# Learning a binding site one swap at a time: DUF362 domain-containing protein

Target, the DUF362 domain-containing protein from a Thermoprotei archaeon: MSAVPVYICRRGRAESLAKRLSKTLSCELTVKKPLEFIREVLKGKPEYRLVLVKNVSTFLNSDYGEPLEALTWLKRAIRKLRESTIILEVGEFRLELPELTQVTVEGLPIGFRDWKGTRDLKEYYNIKPADCIRVIVT

Starting binder, a 74-residue minibinder: GKLTIKIEAPADDDSILFVILLISLIINLARKKKKLKSATITATFSGDTVTITITVEYEFDKWDNKWYKRVIKP

In silico complex, binder last:
């Protein structure tokens, strides 16, 4: 059982971070499509030290069938490659929460109280999202 | 079926906004197949971090490995 730190970047920002990390960590950058990444990791646990997985949202939104199953397998691959630095490039964002969504928030910073139902978060908070975030996937 | 995703992220405005947008992406992926029963988001802010748990419940379709065999291991 492990917690895996992962970088997630908006489209257009992932390559910049990848190049910067390649220099900072003194390691070669490996670039993969999501299916290549999943197949290779699940098959043999490759020795990538720094990998950029491009176009993740397009892969998840594909006509292959089940987006939630695709996400599950991506998560499994990420967890299996836990000693590597992984950057995920995701696509265009939109905030749209279905009526069945229940939200529970504790200790919310001021400015996020209208989180549910917001169509354009920039208008509500007068901020823009980060280009990349580093998250822990568990 | 049920999918749970847990994320820890920095509790600054830029990062929180990014995470909210990621949550919306995940939920809309689940909704796309019209199998969504419920979506629950729990966010706990503590110090410099926010812990977010996303639970998506959808109508049961047994994963029969057909997608896996066709797409992951063709």
């Amino acid at each position: 059982m492990s917690a895996v730190p992962v970088y997630i970047c908006r489209r257009g920002r992932a390559e910049s971070l990848a190049k910067r990390l390649s220099k900072t960590l003194s390691c070669e950058l490996t670039v993969k499509k999501p299916l290549e990444f999943i197949r290779e990791v699940l098959k043999g646990k490759p020795e990538y030290r720094l990998v950029l997985v491009k176009n993740v949202s397009t892969f998840l939104n594909s006509d292959y069938g089940e987006p939630l199953e695709a996400l599950t397998w991506l998560k499994r691959a990420i967890r299996k490659l836990r000693e590597s630095t992984i950057i995920l490039e995701v696509g265009e964002f939109r905030l749209e929460l279905p009526e069945l969504t229940q939200v529970t928030v504790e200790g919310l910073p001021i400015g996020f109280r209208d989180w549910k139902g917001t169509r354009d978060l920039k208008e509500y908070y007068n901020i823009k999202p980060a280009d990349c975030i580093r998250v822990i996937v568990t | 079926g049920k999918l749970t995703i847990k994320i820890e992220a920095p509790a600054d405005d830029d990062s929180i906004l990014f995470v909210i947008l990621l949550i919306s992406l995940i939920i809309n992926l689940a909704r796309k197949k019209k199998k969504l029963k419920s979506a629950t988001i729990t966010a706990t802010f503590s110090g410099d971090t926010v812990t977010i748990t996303i639970t998506v419940e959808y109508e049961f379709d047994k994963w029969d490995n057909k997608w896996y065999k066709r797409v992951i291991k063709p």

The structures and the effects described here are all computed by a structure prediction model, and no experiment has confirmed any of them.

## 1. Ile5, Ile41 and Ala43

The first candidate carries three swaps in the binder's strands: Ile5 to Leu, Ile41 to Leu and Ala43 to Lys. Together they are predicted to leave binding about where it was, so the parent sequence stays as it is. Leu5 loses Ile5's contact with target Leu71, though binder Leu3 picks it up. Leu41 keeps target Val103, trades Thr101 for Trp115, and keeps only one of two backbone pairings. Lys43 gives up its backbone pairing with target Thr104 and Glu106, but its side chain hydrogen-bonds to the backbone of Trp115. Gains and losses probably cancel.

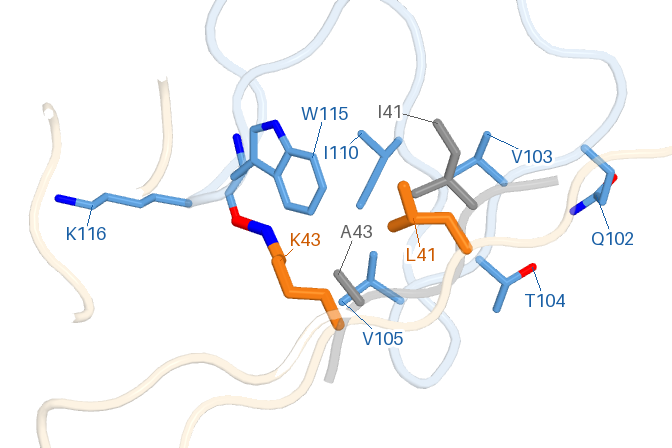
Ile41 to Leu and Ala43 to Lys beside target Val103, Thr104 and Trp115, with the old side chains in gray, the new ones in orange and the target's residues in blue. Dashes in these pictures mark polar contacts in a single prediction; some don't hold up in repeat predictions, and the text doesn't count them.

## 2. Glu8, Leu21, Ile23 and Lys33

Next come Glu8 to Asp in strand 1, and Leu21 to Ile, Ile23 to Leu and Lys33 to Leu in helix 1. This candidate is predicted to impair binding severely, and none of it is kept. In the parent sequence, Glu8 pairs through its backbone with target Ile136, Leu21 rests against Phe93, Leu95 and Pro129, and Lys33 lies against Pro67. Ile23 has no steady partner. With the swaps, the model no longer places these residues reliably, so there are no new contacts to compare and no way to say which swap matters most.

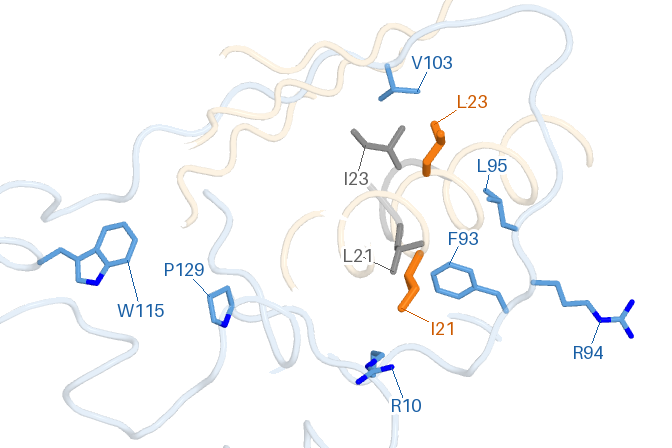
Leu21 to Ile and Ile23 to Leu in helix 1, near target Phe93, Leu95 and Pro129.

## 3. Ile20 and Ile23

Two helix 1 swaps follow: Ile20 to Lys and Ile23 to Leu. Predicted binding hardly moves, and the parent sequence is unchanged. Ile20 sits against target Leu95, Trp115 and Leu121. Lys20 keeps the first two, loses Leu121, and gains hydrogen bonds to the backbone of Trp115 and to Tyr124. Leu23 now reaches Trp115 as well. A lysine has both a long greasy stem and a polar tip, which may be why it can stand in for isoleucine here.

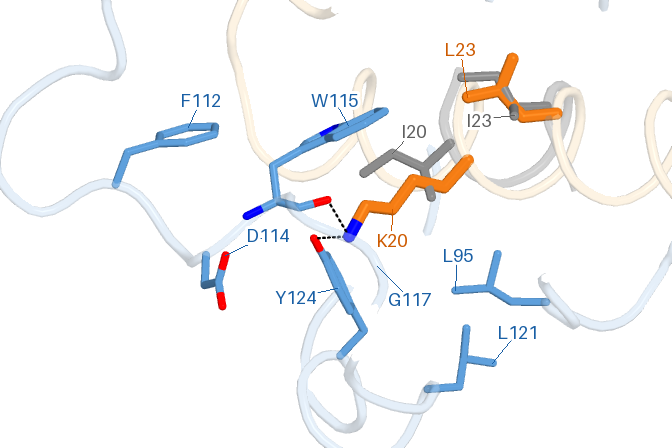
Ile20 to Lys and Ile23 to Leu, with target Leu95, Trp115, Leu121 and Tyr124.

## 4. Phe18, Ala30 and Leu36

This candidate combines Phe18 to Met and Ala30 to Tyr in helix 1 with Leu36 to Ala in the loop after it. The trio is predicted to impair binding and is dropped. Met18 holds most of Phe18's surroundings, including target Ile8, Arg10, Phe93 and Ile133, but leaves Ala130 and Asp131. Tyr30 still touches Leu68, as Ala30 does. Ala36 loses Leu36's contact with Pro98 and only grazes Leu100. The shorter side chain at 36 is the plainest loss, but the contacts don't show that it is the cause.

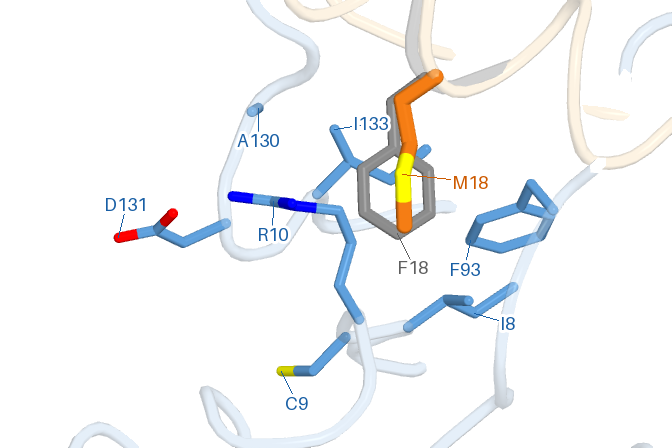
Phe18 to Met, surrounded by target Ile8, Arg10, Phe93, Ala130 and Ile133.

## 5. Asn28 and Val56

Here the swaps are Asn28 to Thr in helix 1 and Val56 to Leu in strand 3. The model expects essentially no change in binding, so neither is adopted. Asn28's side chain hydrogen-bonds to the backbone of target Glu96, whereas Thr28 only brushes that residue. Leu56 makes light contact with Leu68, where Val56 has no steady partner. Perhaps the lost hydrogen bond was worth little to begin with.

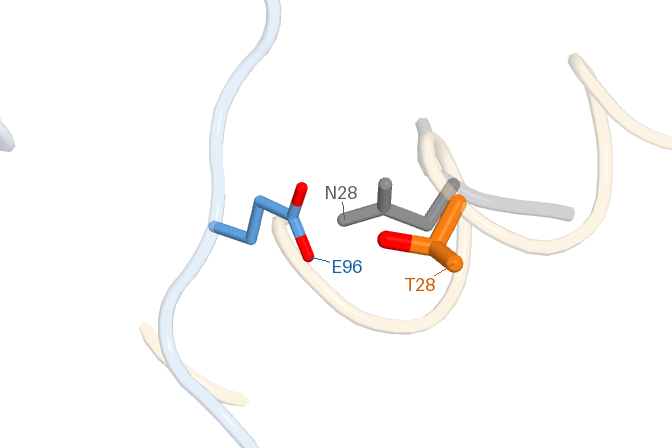
Asn28 to Thr beside target Glu96.

## 6. Leu17 and Leu25

Both swaps lie in helix 1: Leu17 to Asn and Leu25 to Phe. The pair is predicted to improve binding, and both join the parent sequence. Leu17 lies against target Leu121, Ile127 and Pro129. Asn17 keeps Pro129 and adds a side-chain hydrogen bond to the backbone of Ile127. Phe25 keeps Leu25's contact with Ser57 and extends to Leu60 and Phe93. A plausible reason is that the polar side chain satisfies the loop's backbone while the larger aromatic covers more greasy surface, though the two effects can't be separated.

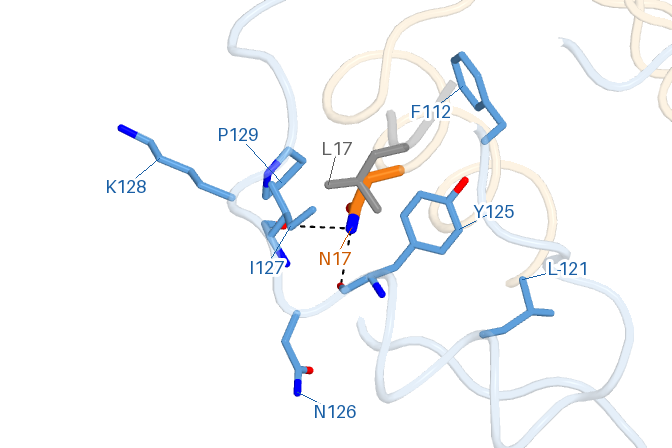
Leu17 to Asn at the target loop containing Ile127, Lys128 and Pro129.

## 7. Asp13, Asp14, Ile16 and Leu21

Four swaps fall in the first half of helix 1: Asp13 to Pro, Asp14 to Ser, Ile16 to Leu and Leu21 to Ser. As a group they are predicted to improve binding, and all four are carried forward. Pro13 keeps Asp13's contact with target Ile127. Ser14 retains the backbone pairing with Ala130 and adds a side-chain hydrogen bond to the backbone of Lys128. Leu16 moves from Phe112 to Trp115 and Tyr124. Ser21 keeps Phe93 but drops Leu95 and Pro129. The new Ser14 bond may help, but no swap is tested alone.

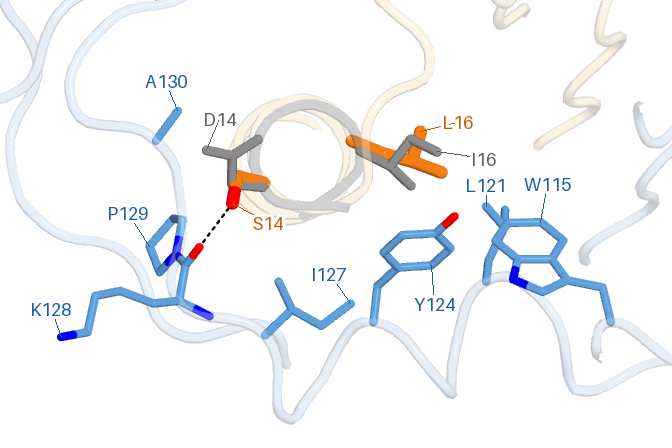
Asp14 to Ser and Ile16 to Leu, near target Trp115, Tyr124, Lys128 and Ala130.

## 8. Pro10, Lys37 and Thr44

The swaps are Pro10 to Ala in strand 1, and Lys37 to Glu and Thr44 to Lys in strand 2. Binding is predicted to stay level, and the parent sequence is kept. Pro10 and Lys37 touch target Arg134 and Leu100 only lightly, and their replacements touch nothing steadily. Thr44 hydrogen-bonds to Glu106, while Lys44 lies against the same residue. Attraction between opposite charges could make up for that lost bond.

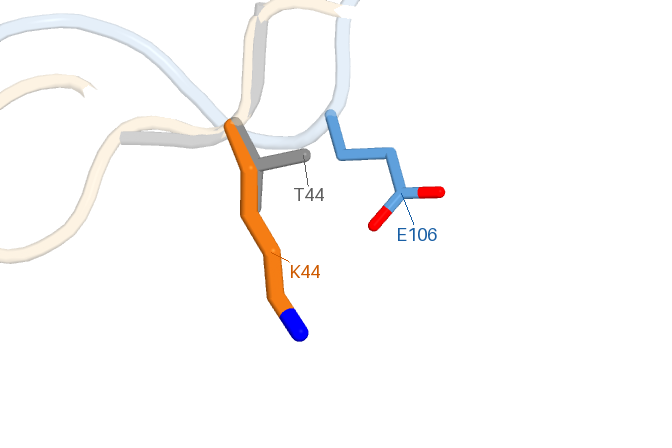
Thr44 to Lys facing target Glu106.

## 9. Ala9, Pro13 and Ala39

This candidate swaps Ala9 to Lys in strand 1, Pro13 to Met at the start of helix 1, and Ala39 to Ser in strand 2. The combination is predicted to impair binding badly and is discarded. On contacts alone that is surprising. Met13 keeps target Ile127 and adds Phe112 and Tyr124, and Ser39 keeps its backbone pairing with Leu100 and Gln102 while adding a hydrogen bond to Thr101. Lys9, however, shifts Ala9's light touch from Val135 to Arg134, and repulsion between those positive charges is one possible cause.

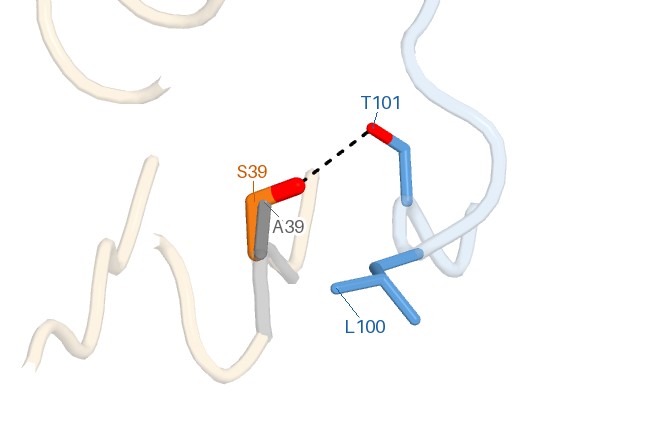
Ala39 to Ser beside target Leu100 and Thr101.

## 10. Ser21, Leu22 and Phe45

Ser21 to Leu and Leu22 to Trp in helix 1 are joined by Phe45 to Lys in strand 2. Binding is predicted to suffer greatly, so the parent sequence stands. The helix swaps add contacts: Leu21 regains target Leu95 and Pro129, and Trp22 adds Leu60 and Val90 to Phe93. Phe45, by contrast, covers Val105, Leu108, Pro109 and Trp115 and pairs through its backbone with Glu106. Lys45 merely grazes Glu106. Losing an aromatic from such a greasy patch is the likeliest reason.

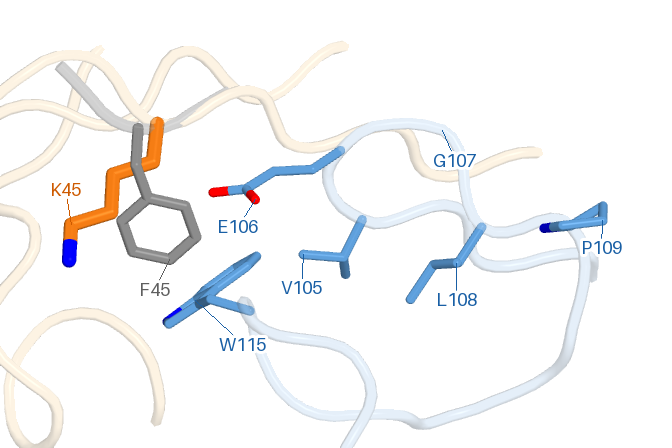
Phe45 to Lys at the patch formed by target Val105, Leu108, Pro109 and Trp115.

## 11. Phe18, Ile41 and Trp63

The swaps are Phe18 to Leu in helix 1, Ile41 to Met in strand 2 and Trp63 to Lys in a loop. They are predicted to improve binding, and all three enter the parent sequence. Leu18 keeps target Arg10 and Ile133 but gives up Ile8, Cys9 and Val90. Met41 preserves its backbone pairing with Gln102 and Thr104, while its side chain moves from Leu97, Thr101 and Val103 to Leu100 and Trp115. Lys63 loses Trp63's contacts with Leu68 and Glu69. With so many contacts given up, the contact pattern doesn't explain the gain.

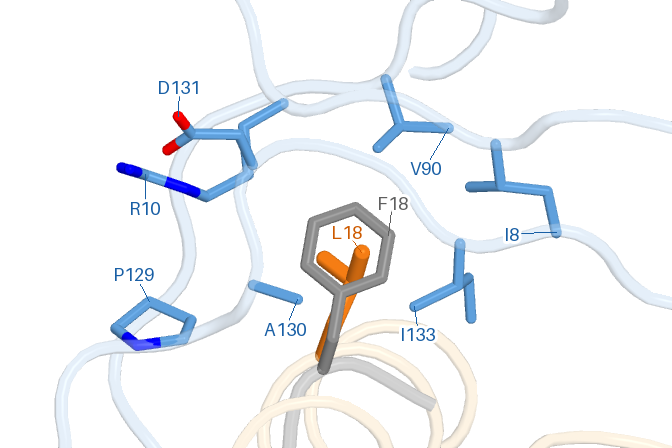
Phe18 to Leu, near target Ile8, Arg10, Val90 and Ile133.

## 12. Leu3, Ala11, Lys35 and Tyr58

Four scattered swaps come next: Leu3 to Phe, Ala11 to Ile, Lys35 to Arg and Tyr58 to Phe. This candidate is predicted to impair binding by a wide margin, and nothing is kept. Phe3 holds target Leu71 and Thr72 and adds Leu68, while Ile11 gains Phe112. The losses are polar. Arg35 no longer forms Lys35's salt bridge with Glu66, and Phe58 keeps Leu68 but, without a hydroxyl, cannot make Tyr58's hydrogen bond to Glu69. Losing both links to acidic residues may outweigh the added greasy contact.

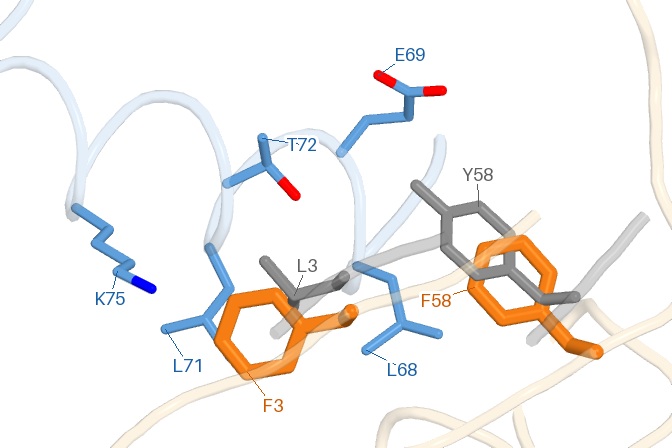
Leu3 to Phe and Tyr58 to Phe, with target Leu68, Glu69, Leu71 and Thr72.

## 13. Ala11, Ser14 and Arg70

Ala11 to Leu, Ser14 to Leu and Arg70 to Phe each introduce a larger or greasier side chain. The set is predicted to impair binding heavily and goes no further. Leu11 gains target Phe112. Leu14 keeps the backbone pairing with Ala130 and reaches Ile127, but loses Ser14's bond to the backbone of Lys128. Phe70 rests on Tyr64, losing Arg70's side-chain hydrogen bond to that residue's backbone. Greasy side chains can't replace those two polar bonds, which may account for the drop.

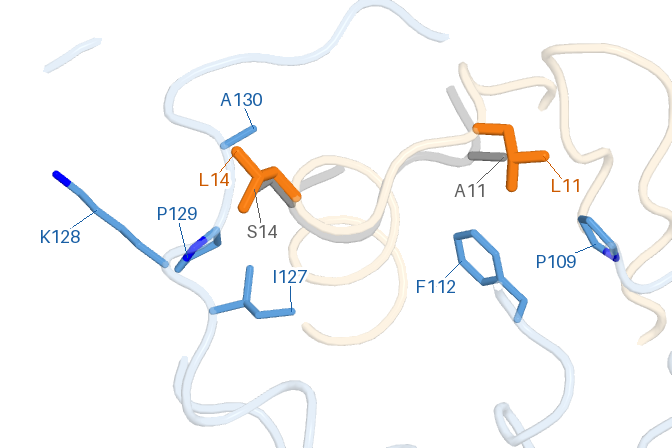
Ser14 to Leu and Ala11 to Leu, near target Phe112, Ile127, Lys128 and Ala130.

## 14. Ile20, Phe25, Leu29 and Tyr58

Helix 1 takes Ile20 to Met, Phe25 to His and Leu29 to Met, and strand 3 takes Tyr58 to Trp. The model predicts weaker binding, and the parent sequence is retained. Met20 loses target Trp115 and only skims Leu95. His25 keeps Phe93 but not Ser57. Met29 matches Leu29's contacts with Leu60, Asn61 and Pro67. Trp58 stays on Leu68 without Tyr58's hydrogen bond to Glu69. Thinner greasy contact at 20 and 25 is a reasonable suspect, but not the only one.

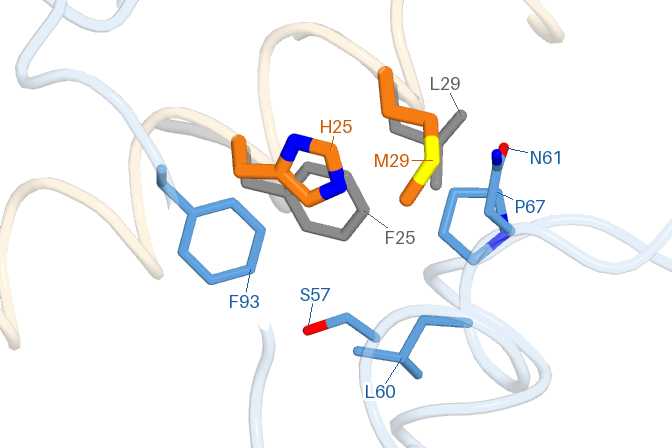
Leu29 to Met and Phe25 to His, beside target Ser57, Leu60, Pro67 and Phe93.

## 15. Ile7, Leu22 and Ala43

Ile7 to Phe in strand 1, Leu22 to Ile in helix 1 and Ala43 to Pro in strand 2 make up this candidate. It is predicted to impair binding and is set aside. Phe7 keeps target Val137 and adds Val135. Ile22 holds Phe93 but loses Ile8 and Val90. Pro43 stays near Trp115 yet loses the backbone pairing with Thr104 and Glu106. Lys43 also lost that pairing in trial 1 without a predicted penalty, so the poorer greasy fit at 22 may matter at least as much.

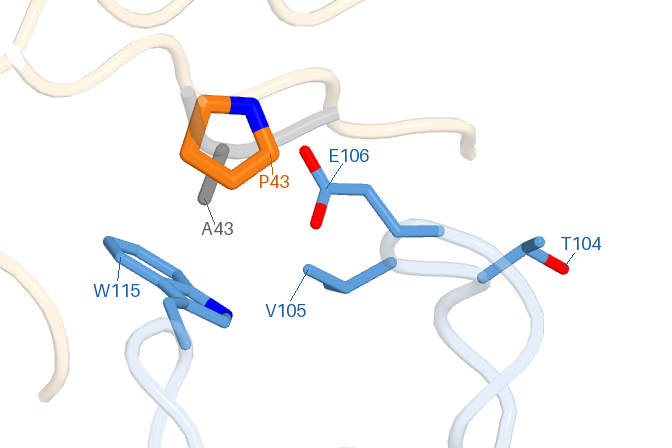
Ala43 to Pro, with target Thr104, Glu106 and Trp115.

## 16. Ser15, Ser21 and Phe25

Three more helix 1 swaps are Ser15 to Ala, Ser21 to Glu and Phe25 to His. Their combined effect is predicted to be a large loss of binding, and the parent sequence is unchanged. Ala15 sits a little more firmly on target Ile133. Glu21 forms a salt bridge with Arg10 and touches Pro129, but leaves Phe93. His25 again loses Ser57. The new salt bridge evidently doesn't rescue the candidate, perhaps because a charge suits the greasy surroundings of position 21 poorly.

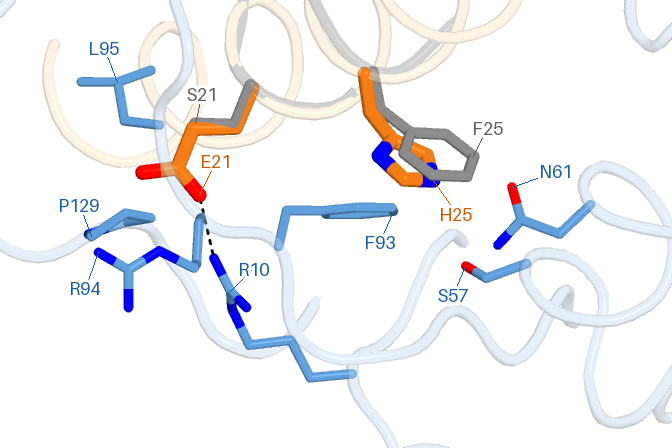
Ser21 to Glu and Phe25 to His, near target Arg10, Ser57, Phe93 and Pro129.

## 17. Ser14, Ser15, Ile20 and Ala30

All four swaps are in helix 1: Ser14 to Ala, Ser15 to Pro, Ile20 to Arg and Ala30 to Pro. Binding is predicted to be severely impaired, and the swaps are rejected. In the parent sequence, Ser14 bonds to the backbone of target Lys128, Ile20 covers Leu95 and Trp115, and Ala30 touches Leu68. None of the new residues is placed reliably, so their contacts can't be read. Proline tends to disrupt a helix, and two at once may well be the problem.

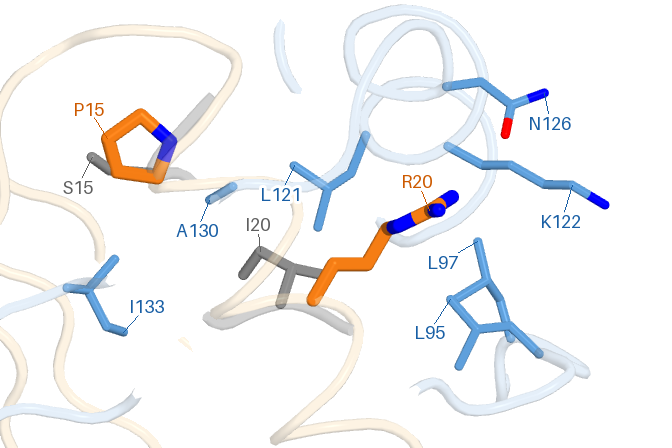
Ile20 to Arg and Ser15 to Pro, with target Leu95, Leu121, Ala130 and Ile133.

## The best design

The best candidate is the one reached in trial 11, and it is predicted to bind far better than the starting design. It carries Asp13 to Pro, Asp14 to Ser, Ile16 to Leu, Leu17 to Asn, Phe18 to Leu, Leu21 to Ser, Leu25 to Phe, Ile41 to Met and Trp63 to Lys.

Final binder: GKLTIKIEAPADPSSLNLVISLISFIINLARKKKKLKSATMTATFSGDTVTITITVEYEFDKKDNKWYKRVIKP

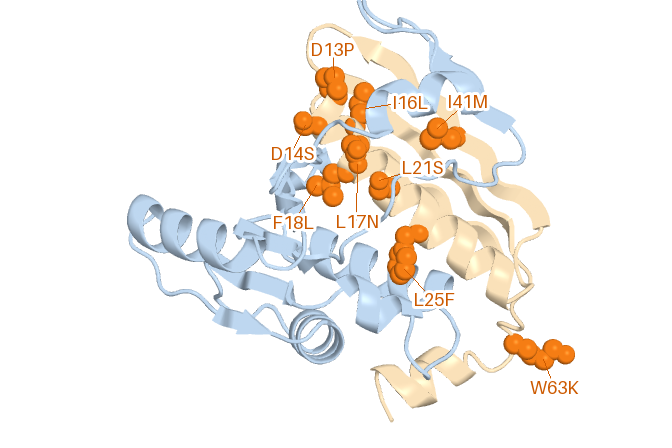
The whole final complex, with the target in pale blue, the binder in pale orange and the side chains that differ from the start as orange spheres.

## What this target wants from a binder

The predictions favor a helix with a greasy face and a few well-placed polar groups. Binder positions 20, 22, 25 and 29 meet target Leu95, Phe93, Leu60 and their neighbors. Leucine suits 22 and phenylalanine suits 25, while position 20 seems to accept lysine as well as isoleucine. Near the start of the helix, Ser14 and Asn17 bond to the backbone of the 124–130 loop, and small polar side chains look better there than greasy ones.

In strand 2, an aromatic at 45 appears valuable against Val105, Leu108, Pro109 and Trp115. Across the interface, Lys35 and Tyr58 engage acidic Glu66 and Glu69, and candidates that lose these links fare worse, though always alongside other swaps. Arg70's bond to the backbone of Tyr64 is also worth keeping.

The predictions advise against proline within the helix, though Pro13 at its start is accepted. They also caution against a positive charge facing Arg134 and a negative one at position 21. Since most swaps were tested in groups, these are leanings, not rules. Extra contacts alone are a poor guide: several candidates gained them and were still predicted to bind worse.